Mutations in a nanobody designed against Sare_0923

The target was the UPF0301 protein Sare_0923 from Salinispora.

Target sequence: MQGEWRAIDGKATESMAGRLLVAAPTLKDPNFDRTVVLLVAHEPGGALGVVLNRATEIPVADVLGDWGELARHPAVIFEGGPVQPDSAICLARMRHPLRRMKSFQQISGAIGTLDLSVDPAQLQDAISGIRVFAGYSGWEPGQLEQEIEGGSWFVLDALPGDAFMDRPDDLWPMVLRRQGGLMAAVAHFPADVALN

Starting nanobody, numbered sequentially along the chain and not by an antibody scheme: EVQLVESGGRLVRTGGSLRLSCAASGFTGIPKVSGWFRQAPGKEREVVAAIVSDGRLTWHADFVKGRFTISRDNAKNTVYLQMNSLKPEDTAVYYCAAIAPGPSVRKTLYWGQGTQVTVSS

Co-folded model of the target and the binder:
Amino acid sequence: MQGEWRAIDGKATESMAGRLLVAAPTLKDPNFDRTVVLLVAHEPGGALGVVLNRATEIPVADVLGDWGELARHPAVIFEGGPVQPDSAICLARMRHPLRRMKSFQQISGAIGTLDLSVDPAQLQDAISGIRVFAGYSGWEPGQLEQEIEGGSWFVLDALPGDAFMDRPDDLWPMVLRRQGGLMAAVAHFPADVALN
Amino acid sequence: EVQLVESGGRLVRTGGSLRLSCAASGFTGIPKVSGWFRQAPGKEREVVAAIVSDGRLTWHADFVKGRFTISRDNAKNTVYLQMNSLKPEDTAVYYCAAIAPGPSVRKTLYWGQGTQVTVSS
């Protein structure tokens, strides 16, 4: 893609790929309530992400066989979002982030997407772990930016371990808490407004 | 352009009550999260209470729970801290803070100038 990003209000904006969308406590969409989304792509044509913290009970090994050996605990399929729920996106962490691999498309640092059509038997030396997502989250052009301006999402920096969190229910409060200050206080808000 | 202006801090006696106000201006809307912090001499700032823009979700630190209540008036774009049963250890400069929405973390947190609360024996 050539050229500059075009701003929604007349100012240029940078891609947010590799960053986290953290659902604000007032976000009530059942697809995204209390979620942490990793942005995989963010372009003028739209955005794509995967919800990191909605585990299923379906083992990776049951669906993808030997790929289960590479899956980080819990080694289950995660729900990445409502779009194309029968498709899969695989996130992987490279052991050496500067190495190139044909099957790996970098998102940020050592984190990227991995082609599941390759043989996993040779990947243990290159990849420290994977997580497999069923479906994804999509935004039409301008939609994500409007949702951020409307306060649905906090946009925060990711750490490499976020995508592979072993206690998914802890991710949302942990990301907020590590920011400190007022953002850390948001982690204490109850999920159900009626219980406040 | 963005301003948070606290008011209402003063000297009160132990057991007394006080209401702090924080008027917000220059934001493109109502800040999504607002809160109160305090800083006693020689100590780090600590969060006292927080409230979301719809006013229905609040949080209070344990050391003020039952005594302090955060609230907001969206028509006035103002956040309040009602302080009851005040103790000498509540003596501090109280700061209003707000988180504004945006695609960048560089300017997500705004602070007021502070208002002094002094609780005498």

All structures and effects here were computed, not measured, with each effect resting on how a structure prediction model rated the interface.

1. The first mutant, V105A, shortened a valine in the binder's CDR3 that lay against Leu156 on a target strand. It scored below the starting design, which remained the template, the best design so far and the basis for the next mutant. No reliable pose was obtained, so the contacts of Ala105 were unknown. Alanine has two fewer methyl groups than valine, and it probably offered too little nonpolar surface to hold this part of the loop against the target.

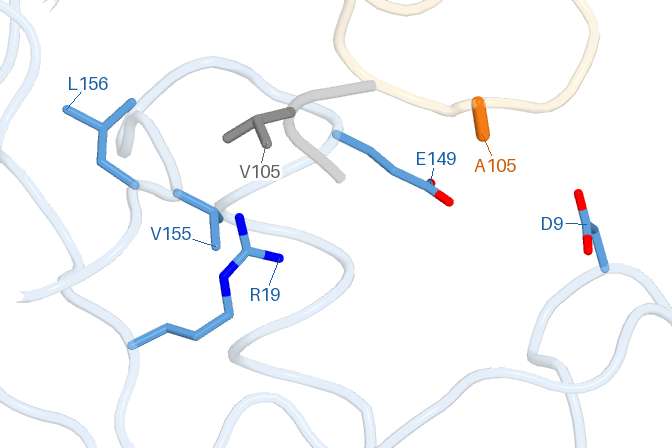
V105A laid onto the earlier design's pose, with the old side chain in gray, the new one in orange and target residues including Arg19, Val155 and Leu156 in blue. Each close-up shows one of several predicted models, with close polar atoms joined by dashes; some don't hold up in repeat predictions, and the text doesn't count them.

2. A97Y put a large aromatic ring at the base of CDR3, where alanine had only grazed the target's helical Leu182. The mutation was predicted to diminish binding greatly, and the template kept Ala97. The complex could not be modelled with confidence. A likely explanation was crowding, since a small residue that makes little contact does not necessarily have empty space beside it.

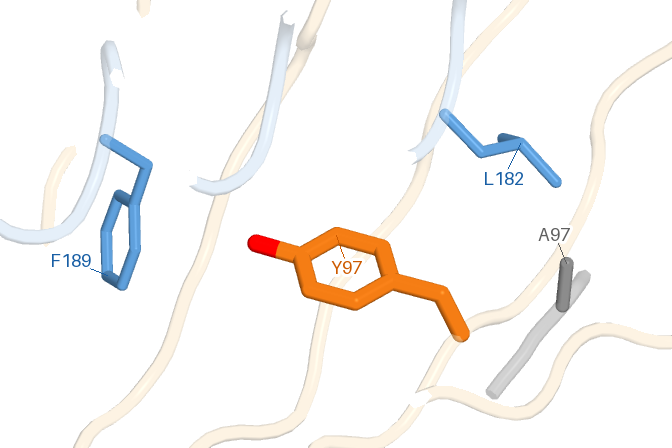
A97Y with target residues Leu182 and Phe189.

3. L57Y changed a CDR2 leucine that touched the target's Pro25, Phe189, Pro190, Val193 and Asn196. This mutant scored about level with the template and was not carried forward. Tyr57 kept Pro25 and Phe189, and it both rested against and hydrogen-bonded to the target's Arg34. The other three contacts disappeared, as did a backbone hydrogen bond from binder Arg56 to target Asn196, so gains and losses may have cancelled.

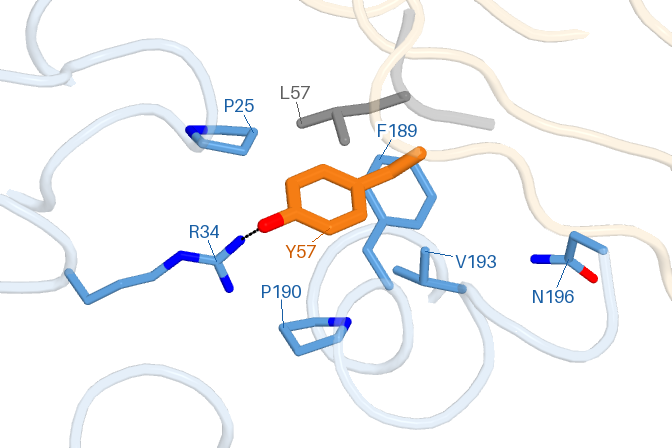
L57Y among target residues Pro25, Arg34, Phe189, Pro190, Val193 and Asn196.

4. K107S replaced a CDR3 lysine that had no consistent contact with the target. The change was expected to enhance affinity, and the mutant became the template. Ser107 sat against the target's Phe154 and made two hydrogen bonds to the backbone of Val155, one of them from its own backbone. The neighbouring binder residues also adjusted: Ser104 gained a backbone hydrogen bond to target Arg19, Val105 moved from target Leu156 to Met16, and Arg106 came close to the similarly charged Arg19. A short polar side chain probably let the loop approach the target strand closely enough to pair with it, outweighing any repulsion between the arginines.

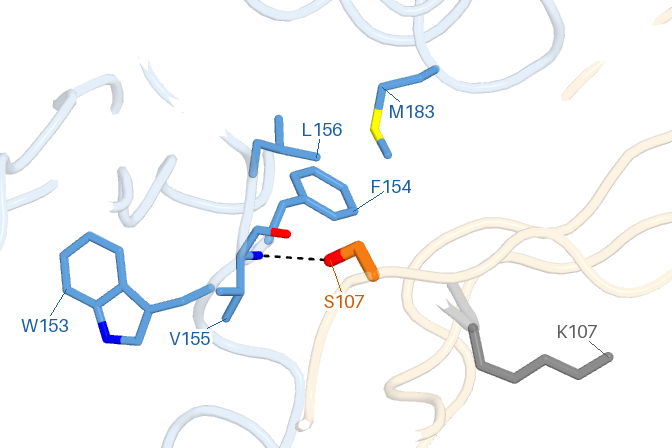
K107S, with the old binder laid onto the new pose, beside target residues Trp153, Phe154, Val155, Leu156 and Met183.

5. L109W enlarged a CDR3 leucine that rested on the target's Leu182. The mutant scored far below the template, so Leu109 stayed. No trustworthy pose emerged to show where the tryptophan went. Two leucines can fit closely together, and the broad, rigid indole ring may have been too large for the same space despite also being hydrophobic.

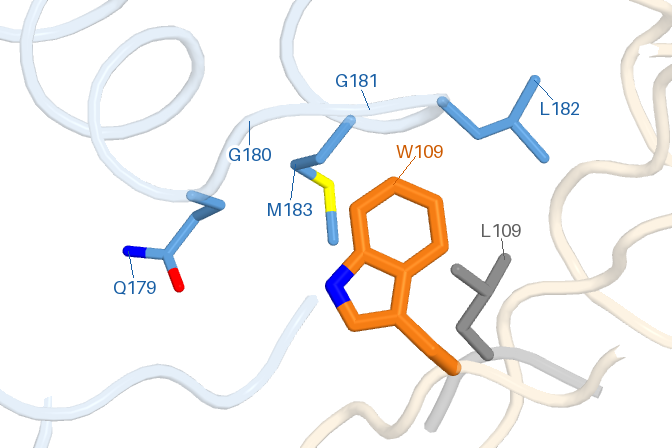
L109W next to the target segment from Gln179 to Met183.

6. S34R introduced a long, positively charged side chain in CDR1, where serine made only marginal contact with target Leu182. Predicted binding was essentially unchanged, and the serine was retained. The binder's new Arg34 likewise only brushed Leu182. Its extra length and charge apparently found neither a partner nor an obstacle on the target.

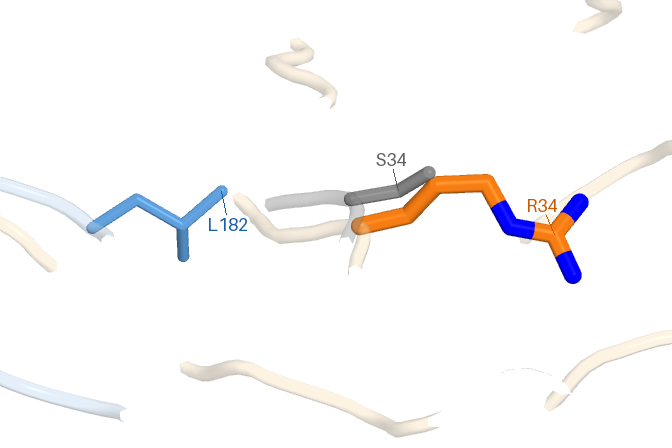
S34R with target residue Leu182.

7. G35W placed a tryptophan at the next CDR1 position, whose glycine also lay just within reach of target Leu182. This mutation was expected to reduce affinity sharply and was dropped. The binder could not be placed on the target with any certainty. Glycine often occupies sites with no room for a side chain, so the ring may have collided with the target helix or disturbed the nanobody's own packing. Adjacent residues can point in different directions, which could explain why position 34 had accepted bulk.

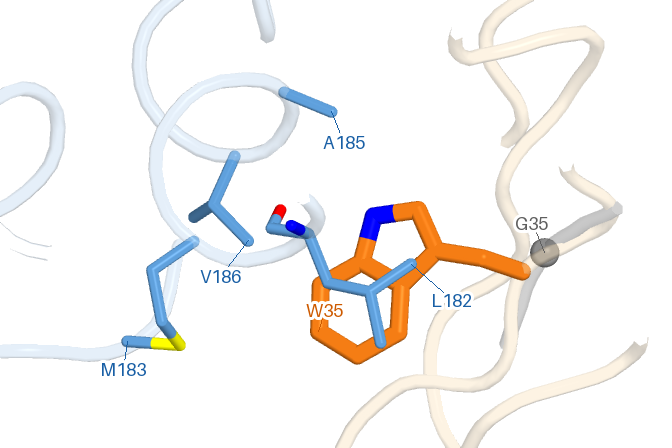
G35W near target residues Leu182, Met183, Ala185 and Val186.

8. K32I exchanged a CDR1 lysine, which in the template lay against target Gly151, for a branched hydrophobic residue. The mutant scored far above the template and replaced it, carrying K32I/K107S forward. Ile32 kept the contact with Gly151 and added the target's Ala24 and Phe154. These residues offer nonpolar surface and no negative charge to balance a lysine. Isoleucine probably covered that surface more fully while avoiding the cost of drawing a charged group out of water.

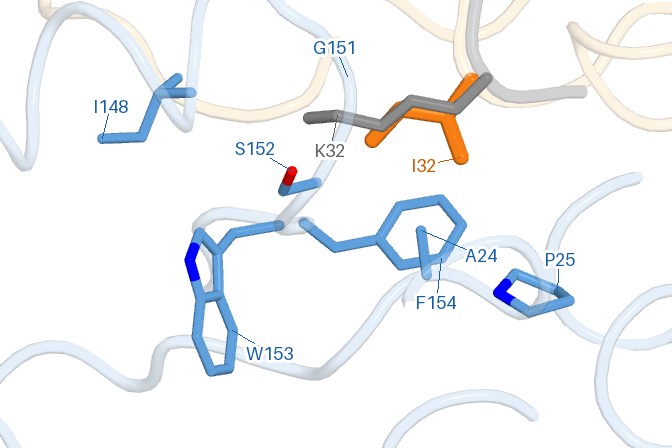
K32I with target residues including Ala24, Gly151, Trp153 and Phe154.

9. V33D put a carboxylate in place of a CDR1 valine that nestled against the target's Phe154, Leu182 and Val186. It was predicted to diminish binding severely, and the template was left as it was. Asp33 made only faint contact with those three residues and with target Pro25. Aspartate is close to valine in size, so the likely cause was chemical: a charge faced hydrophobic side chains that could not replace its hydrogen bonds to water.

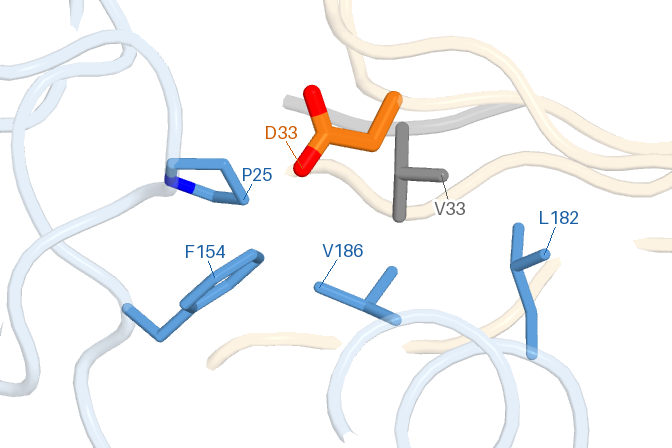
V33D with target residues Pro25, Phe154, Leu182 and Val186.

10. G29Y added an aromatic side chain to a CDR1 glycine that scarcely reached target Glu149. The mutant scored below the template and was set aside. Tyr29 did settle against Glu149, but the binder's Asp54 in CDR2 lost its contact with target Thr26. The ring may have shifted the binder's seating, or the loop may have needed the flexibility of glycine. A fuller contact at the mutated site did not guarantee a better interface overall.

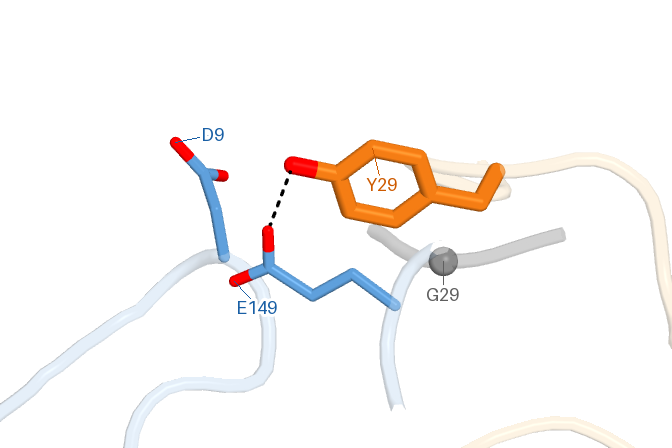
G29Y with target residues Asp9 and Glu149.

11. V105L lengthened by one carbon the CDR3 valine that had touched target Met16 since the K107S mutation. It was predicted to boost binding, and the template became K32I/V105L/K107S. Leu105 kept Met16 and also reached Glu145, Ile148 and Glu149 on a target helix. The longer side chain probably bridged to Ile148 and the nonpolar stems of the two glutamates. Together with V105A, this suggested that the position rewarded hydrophobic reach, although the two mutations were made on different templates.

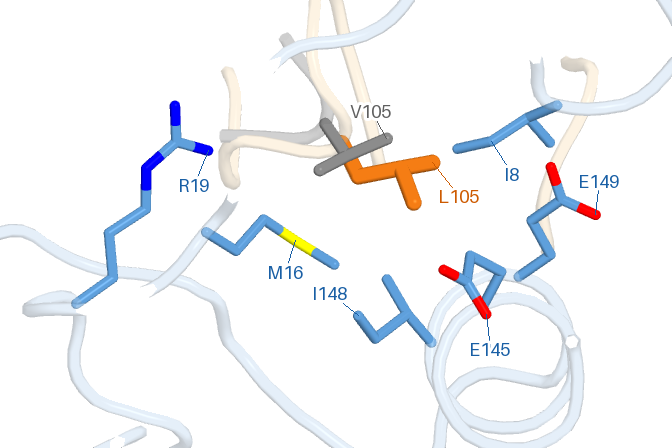
V105L among target residues including Met16, Glu145, Ile148 and Glu149.

12. R56F removed the positive charge of a CDR2 arginine that sat near the target's Lys28, itself positive. Expected affinity stayed about the same, and the template kept Arg56. Phe56 lay against target Val193. Trading a like-charge pair for a hydrophobic contact might seem useful, but both were probably too peripheral, or too exposed to water, to count for much.

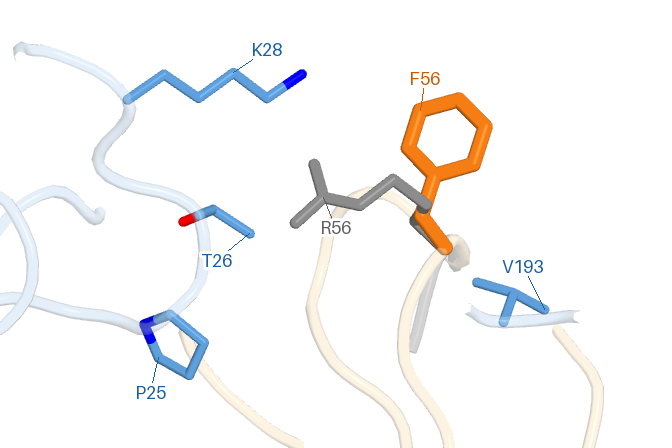
R56F with target residues Pro25, Thr26, Lys28 and Val193.

13. D54N converted a CDR2 aspartate that leaned on target Thr26 into its neutral amide. The mutant scored on a par with the template and was not adopted. Asn54 touched Thr26 only lightly. The two side chains have nearly the same shape, so the result suggested that neither the negative charge nor the closeness of this contact contributed much. It also made the loss of that contact an unlikely sole explanation for the G29Y result.

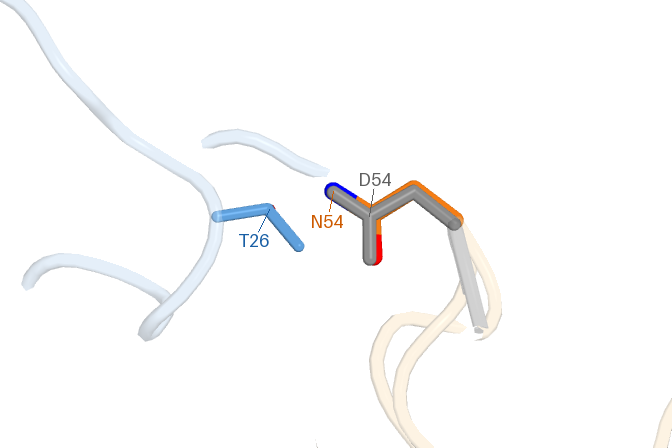
D54N beside target residue Thr26.

14. L57S substituted a small polar residue for the CDR2 leucine, which in this template contacted the target's Pro25 and Phe189. There was no appreciable change in predicted binding, and Leu57 remained. Ser57 still met Phe189 but no longer reached Pro25. With tyrosine and serine both tolerated, the position seemed to place few demands on its side chain, perhaps because other CDR2 residues covered the same target surface.

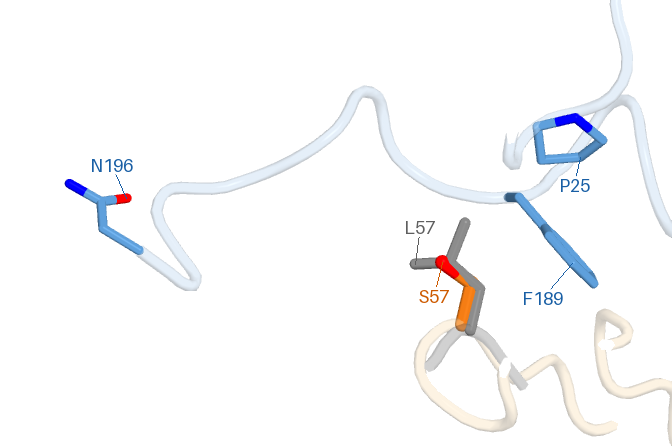
L57S with target residues Pro25, Phe189 and Asn196.

15. R56D reversed the charge of the CDR2 arginine near target Lys28. This mutant scored about the same as the template, which was retained. Asp56 made a backbone hydrogen bond to target Asn196, but no salt bridge to Lys28 appeared. Positive, aromatic and negative side chains had all fared alike here, implying that the nearby lysine exerted little influence.

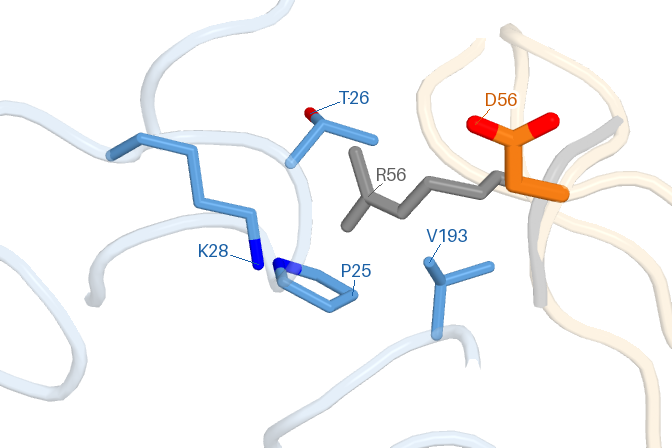
R56D with target residues Pro25, Thr26, Lys28 and Val193.

16. R106K altered a CDR3 arginine that formed a salt bridge with target Asp157 while lying against the like-charged target Arg19. The mutation was expected to leave affinity much as it was, and it was not kept. Lys106 preserved both the salt bridge and the contact with Arg19, though the two positive charges were no longer close. Either basic residue apparently served, and any repulsion from Arg19 had probably been minor.

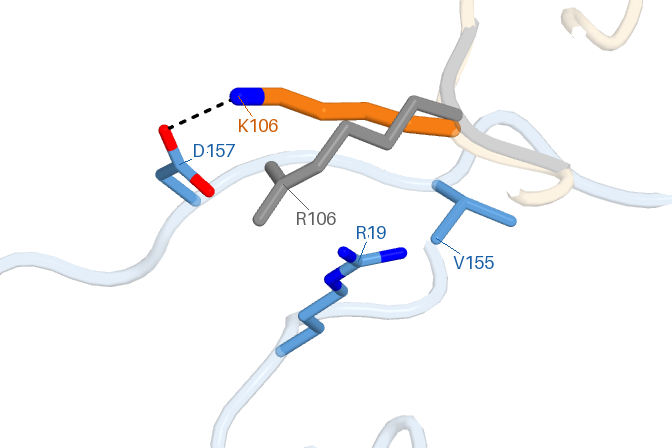
R106K with target residues Arg19, Val155 and Asp157.

17. P101Y replaced a CDR3 proline that rested against target Ile148. The mutant scored below the template, so Pro101 was preserved. Tyr101 touched Ile148 and also Val155, but contacts changed around it. Binder Leu105 lost the target's Glu145 and Ile148 while gaining Glu14 and a backbone hydrogen bond to Arg19, and binder Ile32 lost a contact it had in the template with target Trp153. The larger ring, or the loss of proline's backbone constraint, may have displaced Leu105 from its site on the helix.

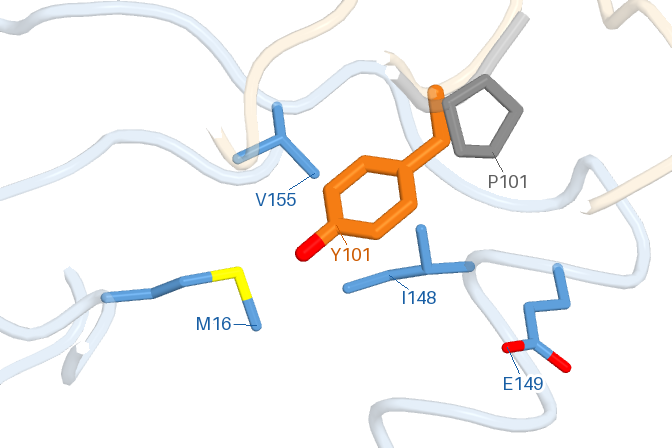
P101Y among target residues Met16, Ile148, Glu149 and Val155.

The highest-ranked design of the series was K32I/V105L/K107S. It scored far above the starting nanobody, and its interface was predicted with confidence.

Final sequence: EVQLVESGGRLVRTGGSLRLSCAASGFTGIPIVSGWFRQAPGKEREVVAAIVSDGRLTWHADFVKGRFTISRDNAKNTVYLQMNSLKPEDTAVYYCAAIAPGPSLRSTLYWGQGTQVTVSS

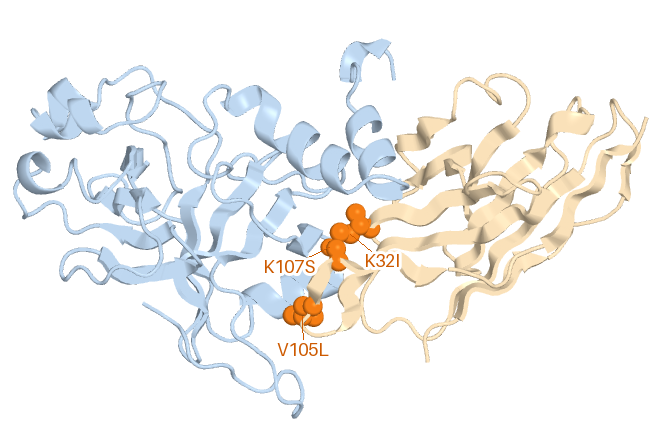
The whole final complex, with the target in pale blue, the binder in pale orange and the side chains changed by K32I/V105L/K107S as orange spheres.

Against this target, the predictions favored medium-sized aliphatic side chains on the nonpolar surface around Phe154, Ile148 and Leu182. In the binder's CDR1, isoleucine at 32 covered the target's Ala24, Gly151, Trp153 and Phe154, while valine at 33 met Phe154, Leu182 and Val186. In CDR3, the preferred residues were proline at 101 and leucine at 105 against target Ile148, leucine at 109 against Leu182, and a small serine at 107 that hydrogen-bonded to the backbone of Val155. Either arginine or lysine at 106 paired with target Asp157.

The binder's Phe37 and Ile99 also contacted target Leu182, and its Ala50, Val52 and Trp59 gathered around target Phe189, but none of these was mutated, so their importance remained untested. Binder positions 34, 54, 56 and 57 accepted the substitutions tried without benefit. The predictions most strongly disfavored a negative charge at 33 and large aromatic rings at 35, 97 and 109, all near target Leu182. They also went against tyrosine at 29 or 101 and shortening 105 to alanine. Overall, they favored closely fitted hydrophobic contacts and backbone pairing with the target strand over added aromatic bulk.